# Editing a minibinder against a bacterial VOC family protein

Target, a bacterial VOC family protein: MSALTQGTHHIGLTVSMLEESTAFFTQILGWKEVFRKPSYPAVFVSDGSIMLTLWQVKSNHRMEFDRRSNVGLHHLALGVANEETLQQIHQKIADSGLRIEFPPEDVGDGPSKHMMCYEPSGIRVEFLCKGN

Starting binder: MSEDNRIALRNLIRFAGTIIQELIGAEEDRAEERGRTLTEAEKARLRAIHAQEIREYAEANLMQ

In silico complex, binder last:
Amino acid sequence: MSALTQGTHHIGLTVSMLEESTAFFTQILGWKEVFRKPSYPAVFVSDGSIMLTLWQVKSNHRMEFDRRSNVGLHHLALGVANEETLQQIHQKIADSGLRIEFPPEDVGDGPSKHMMCYEPSGIRVEFLCKGN
Amino acid sequence: MSEDNRIALRNLIRFAGTIIQELIGAEEDRAEERGRTLTEAEKARLRAIHAQEIREYAEANLMQ
Repeated sequence: MSALTQGTHHIGLTVSMLEESTAFFTQILGWKEVFRKPSYPAVFVSDGSIMLTLWQVKSNHRMEFDRRSNVGLHHLALGVANEETLQQIHQKIADSGLRIEFPPEDVGDGPSKHMMCYEPSGIRVEFLCKGN
Repeated sequence: MSEDNRIALRNLIRFAGTIIQELIGAEEDRAEERGRTLTEAEKARLRAIHAQEIREYAEANLMQ
């Protein structure tokens, strides 16, 4: 039996720095803003394949992103077309001053490559290209 | 209309129903914080409001 689902439709993320997190997707990654709701506030962005819904955290007792202690998201992995694109993303993130956990390196013995960083609200983001 | 805006508009159209549902969910969360539950009539009205907001956003930001 094949999987009953057809990939990810959208993901909602609660973020602490809404405009900066939006710019990470739109300015670094080339995603497009498709809508925003200022009163929440929330911003909706897409790469043409999926949508992310970004929601400004409202609680004064918020929990920061922590993959080790918080049940929930450990990281978000986004596929990229090839190593050249991966290197381009790395350079843009490095130039922006965002935290890089590790730069592009082999997944195991290869041929896939990946990198890991943190977007402005502290959510852990991976980029991965398939080797062939 | 720019190529960037054309792409954004296509994606907005694809996701419009989902965005409306997400906004209704946010309205429900706010009501719950005040000890209320939205009625089906209130949700239907909010759906229409959000659909209009999406059309206005597209006209102002994507269709120029």

All structures and outcomes here were computational predictions, untested by experiment.

## Step 1: H50→F

With H50→F, recognition of the target was predicted to improve. Histidine, on the binder's second helix, had only grazed target K37, whereas phenylalanine packed against it, plausibly meeting the lysine's hydrocarbon stem. Binder E22 also gained contact with target F44, and binder R30 hydrogen-bonded to the backbone of target S39. This variant became the parent sequence.

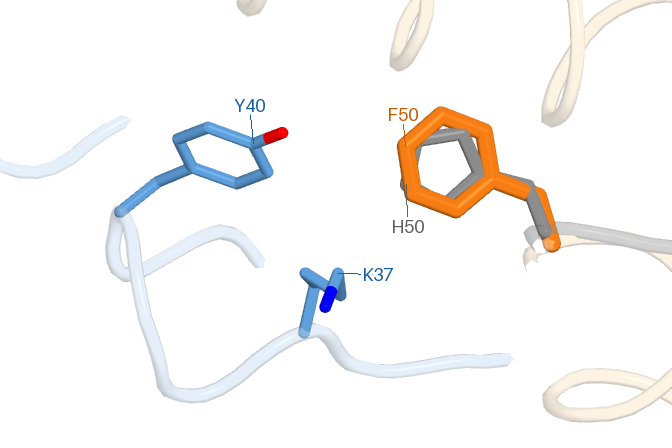
H50→F beside target K37 and Y40, with the old side chain gray, the new one orange and target residues blue. Dashes in these pictures mark polar contacts in a single prediction; only those that persist from model to model count as bonds in the text.

## Step 2: I19→F

The binder bearing I19→F was predicted to stick far less well than the parent sequence. Isoleucine, on the first helix, had nestled against target F35, F44 and M51. Phenylalanine added target V34, but contacts shifted along the helix, and binder R14 lost its hydrogen bond to target G48. The ring was probably too bulky for this hydrophobic patch. I19 stayed.

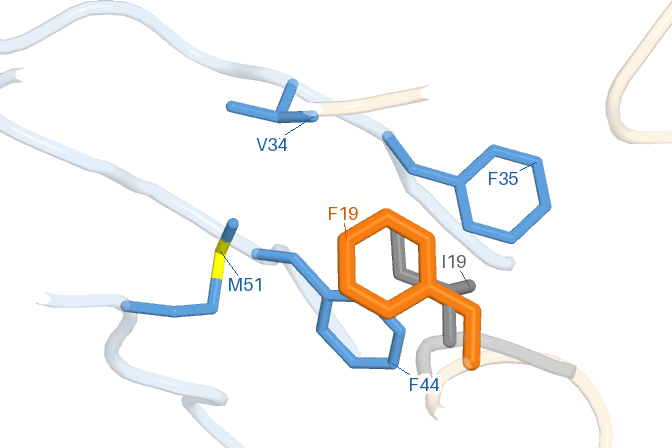
I19→F among target V34, F35, F44 and M51.

## Step 3: L23→E

Computed binding strength for L23→E was lower than for the parent sequence. Leucine, a turn further along, had packed against target K37, Y40 and F44. Glutamate formed a salt bridge with K37 but left F44, and binder F50 lost its hold on K37. The ion pair apparently could not repay the lost nonpolar packing, and leucine was retained.

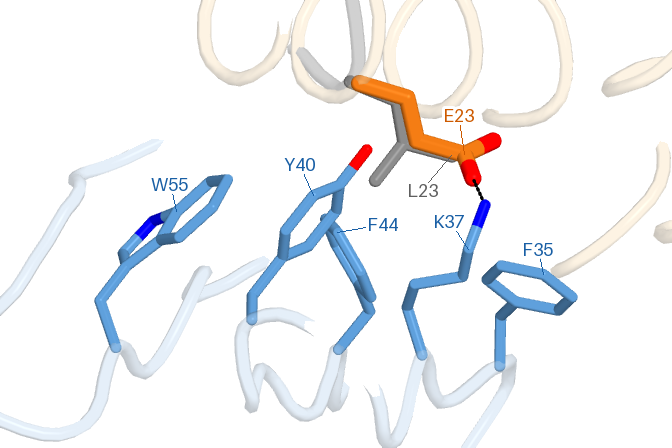
L23→E with target F35, K37, Y40, F44 and W55.

## Step 4: F50→S

When F50→S was applied, modelled binding persisted essentially unchanged. Serine gave up the packing on target K37, while binder L23 and E53 gained contact with target F35, perhaps compensating. A ring at position 50 thus seemed dispensable, so K37 packing alone could not explain step 1. The parent sequence kept F50.

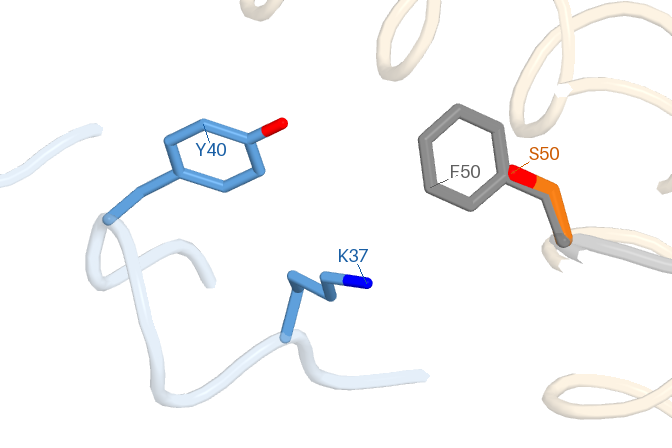
F50→S near target K37 and Y40.

## Step 5: F50→W

Relative to the parent sequence, F50→W was predicted to disfavor complex formation. Tryptophan still lay against target K37, but binder E22 and L23 both lost contact with target F44. The larger ring may have nudged the first helix out of place, and it was not adopted.

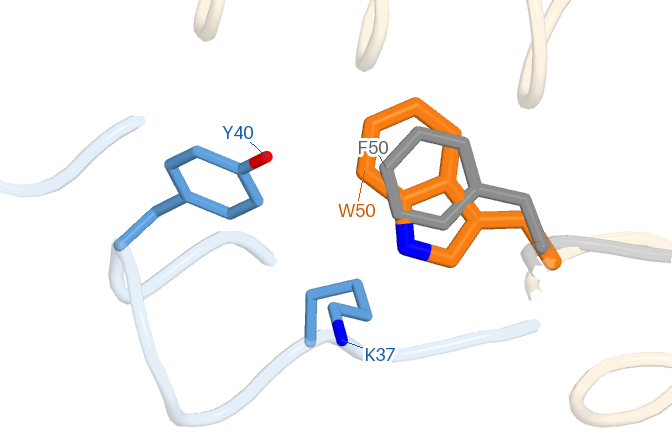
F50→W near target K37 and Y40.

## Step 6: F15→N

Bearing F15→N, the binder was expected to bind less strongly. Phenylalanine had reached from the first helix across target H9, S46, I50 and M51. Asparagine touched only M51, and binder R14 lost its hydrogen bond to target S49. A small amide probably covered too little of this surface. F15 remained.

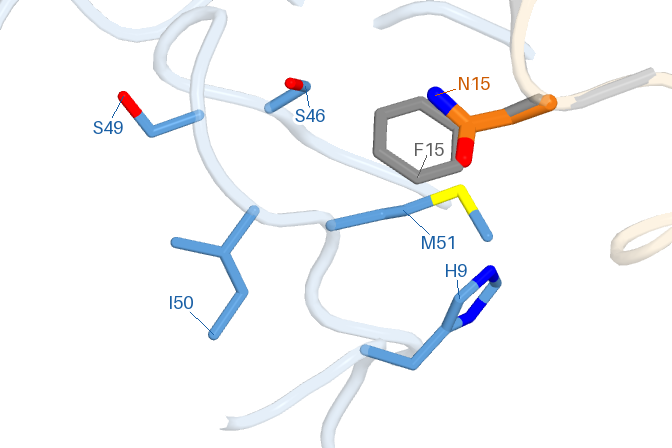
F15→N facing target H9, S46, S49, I50 and M51.

## Step 7: R14→V

With R14→V, predicted recognition continued about as before. The first-helix arginine had hydrogen-bonded to the backbone of target loop residues G48 and S49, whereas valine made no lasting contact. Such bonds may have added little because water can satisfy the same groups. The edit was not carried forward.

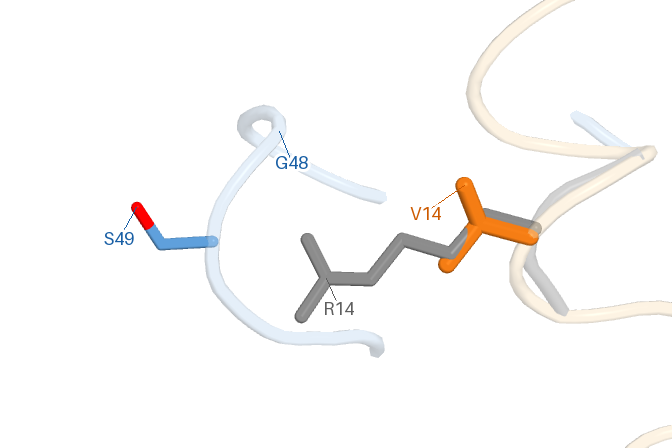
R14→V beside target G48 and S49.

## Step 8: R36→E

The binder bearing R36→E stuck about as well as the parent sequence in the prediction. Neither side chain at this binder loop position engaged the target steadily, which probably explained why reversing the charge mattered so little. The parent sequence was unchanged.

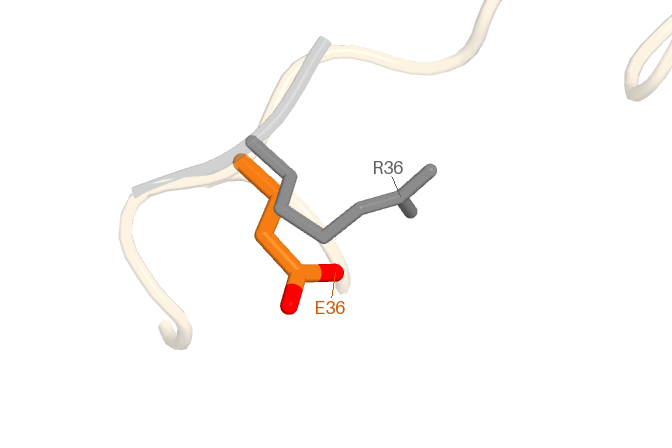
R36→E, with no target residue near enough to show.

## Step 9: A51→K

Computed binding strength for A51→K was roughly level with the parent sequence. Although next to F50 on the binder's second helix, neither alanine nor lysine maintained a target contact, so the added length and charge apparently had nothing to act on. A51 was kept.

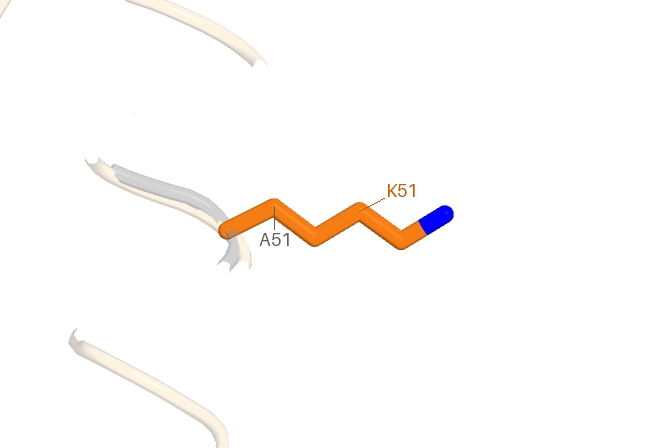
A51→K, with no target residue within drawing range.

## Step 10: A26→D

When A26→D was applied, the predicted association weakened. Both side chains, late in the first helix, packed against target Y40 and W55. With aspartate, however, binder E22 lost target F44 and binder R30 lost its bond to target S39. A carboxylate was probably costly to strip of water against these aromatic rings. Alanine stayed.

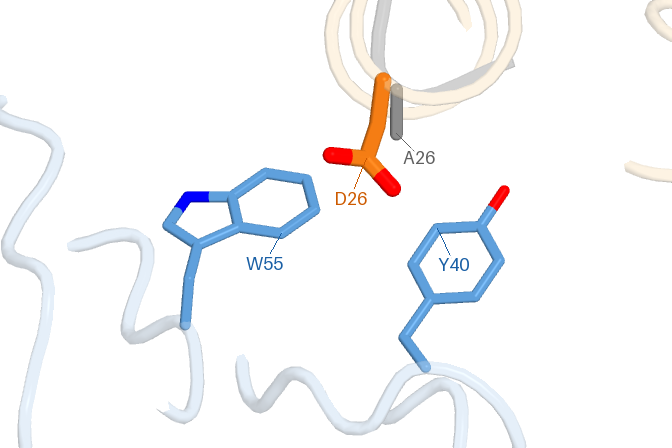
A26→D against target Y40 and W55.

## Step 11: N11→H

Relative to the parent sequence, N11→H was predicted to favor complex formation. Asparagine, early in the first helix, had touched only target S46. Histidine extended to target K32, D47 and G48 as well, and binder I7 settled against K32. A flat, polar ring seemed to suit this polar junction of strand and loop. The variant became the new parent sequence.

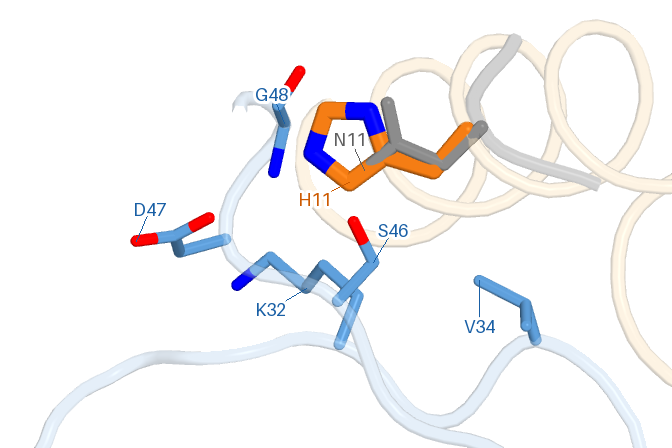
N11→H among target K32, V34, S46, D47 and G48.

## Step 12: R30→F

Bearing R30→F, the binder was expected to bind far less strongly. The first-helix arginine had packed on target Y40 and hydrogen-bonded to the backbone of target S39. The variant could not be placed reliably on the target, so its contacts offered no explanation. Phenylalanine's inability to hydrogen-bond was only a possible factor. R30 was retained.

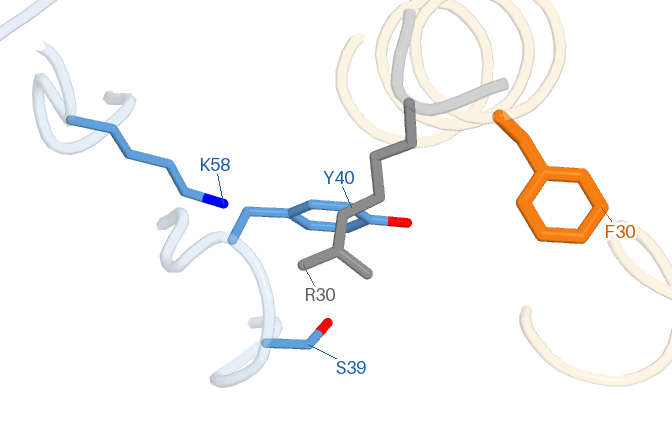
R30→F, overlaid on the earlier design's pose, with target S39, Y40 and K58.

## Step 13: L12→F

With L12→F, recognition was predicted to improve. Both residues packed from the first helix onto target V34, but the ring probably covered it more fully. Binder I19 now reached V34 too, and binder L23 and E53 reached target F35. The gain came despite losses elsewhere, including binder R30's bond to target S39, which therefore seemed inessential. This became the parent sequence.

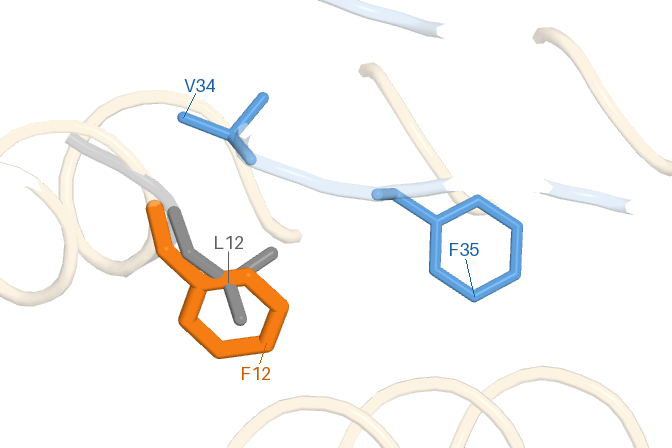
L12→F beside target V34 and F35.

## Step 14: F15→L

The binder bearing F15→L was predicted to stick far less well than the parent sequence. Like asparagine earlier, leucine kept target M51 but lost target H9, S46 and I50. Hydrophobicity alone thus seemed insufficient, and the site appeared to need the breadth of a ring. F15 stayed.

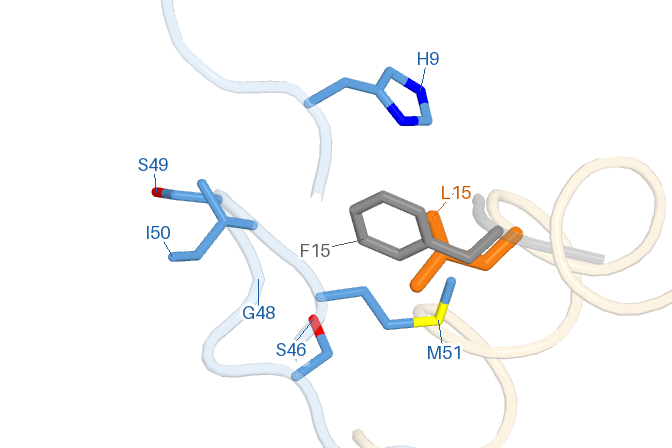
F15→L facing target H9, S46, G48, S49, I50 and M51.

## Step 15: F12→V

Computed binding strength for F12→V was lower than for the parent sequence. Valine still touched target V34, while binder E53 lost its packing on target K37. Since phenylalanine had also outperformed leucine, this position seemed to reward a large nonpolar surface. F12 was kept.

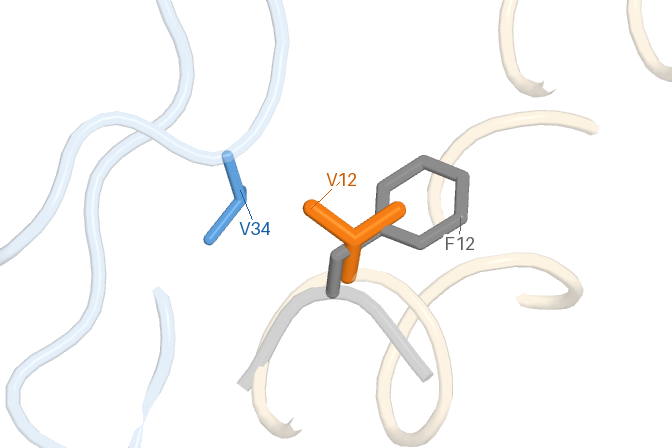
F12→V against target V34.

## Step 16: Y57→R

When Y57→R was applied, modelled binding weakened sharply. Tyrosine, on the second helix, had hydrogen-bonded to target E33 while packing on target V34 and F35. Arginine made a salt bridge with E33 but abandoned that packing, and binder I19 and E53 lost nearby contacts. As in step 3, an ion pair seemed a poor exchange for nonpolar contact. Tyrosine remained.

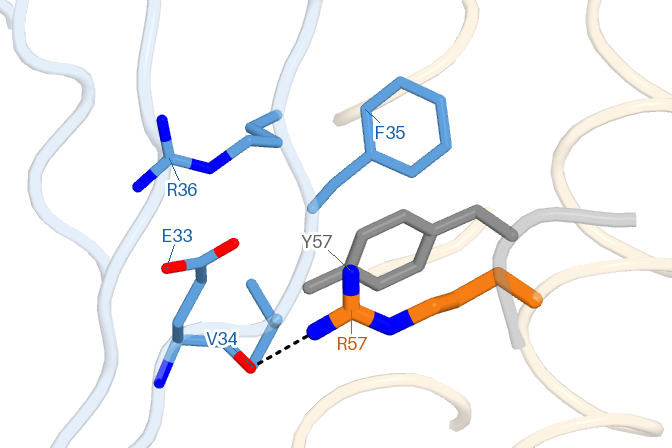
Y57→R along target E33, V34, F35 and R36.

## Step 17: L23→Y

Relative to the parent sequence, L23→Y was predicted to disfavor complex formation strongly. Tyrosine kept leucine's contacts with target F35, K37 and F44 and hydrogen-bonded to the K37 backbone. However, it lost target Y40, as did the hydrogen bond from binder E27. Together with step 3, this suggested a site suited to a medium, nonpolar side chain. L23 was retained.

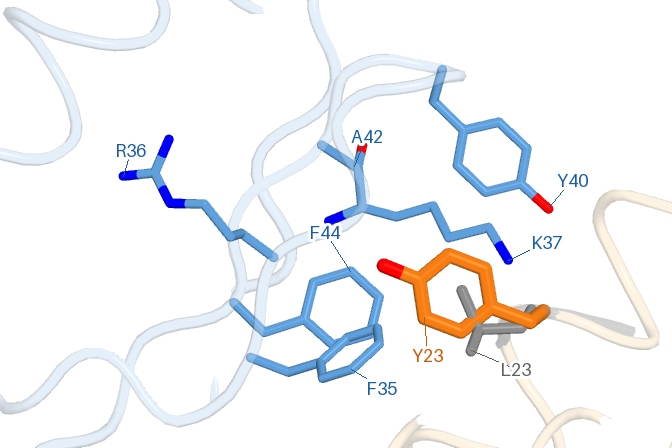
L23→Y among target F35, R36, K37, Y40, A42 and F44.

## Step 18: A8→T

Bearing A8→T, the binder was expected to bind far less strongly. Both residues, early in the first helix, touched target K32. Further away, binder I19 lost target V34, and binder L23 and E53 lost target F35. The branched threonine may have crowded a close approach or destabilized the helix. Alanine stayed.

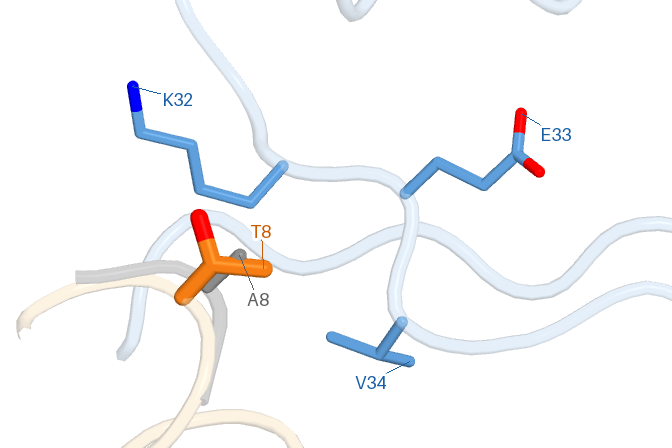
A8→T beside target K32, E33 and V34.

## The final design and what the target wants

The best design carried N11→H + L12→F + H50→F. It had a confidently modelled interface and was predicted to bind far better than the starting binder.

Final binder: MSEDNRIALRHFIRFAGTIIQELIGAEEDRAEERGRTLTEAEKARLRAIFAQEIREYAEANLMQ

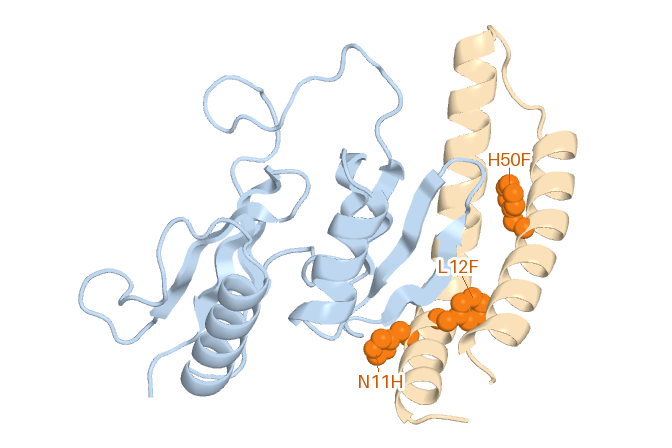
The final complex, with the target pale blue, the binder pale orange and the side chains changed from the start as orange spheres.

The predictions favored a closely fitted, largely nonpolar face over target V34, F35, F44 and M51. On the binder, that meant phenylalanine at 12 and 15, medium aliphatic side chains at 19 and 23, and tyrosine at 57, which combined packing with a hydrogen bond to target E33.

Around this core, they favored histidine at binder position 11 against the target's D47–G48 loop, alanine at 8 and 26, and arginine over phenylalanine at 30. Binder position 50 accepted phenylalanine or serine more readily than histidine or tryptophan, while 14, 36 and 51 tolerated the edits tried.

They disfavored rings at binder positions 19 and 23, smaller side chains at 12 and 15, threonine at 8, aspartate at 26, and salt bridges gained at the expense of packing.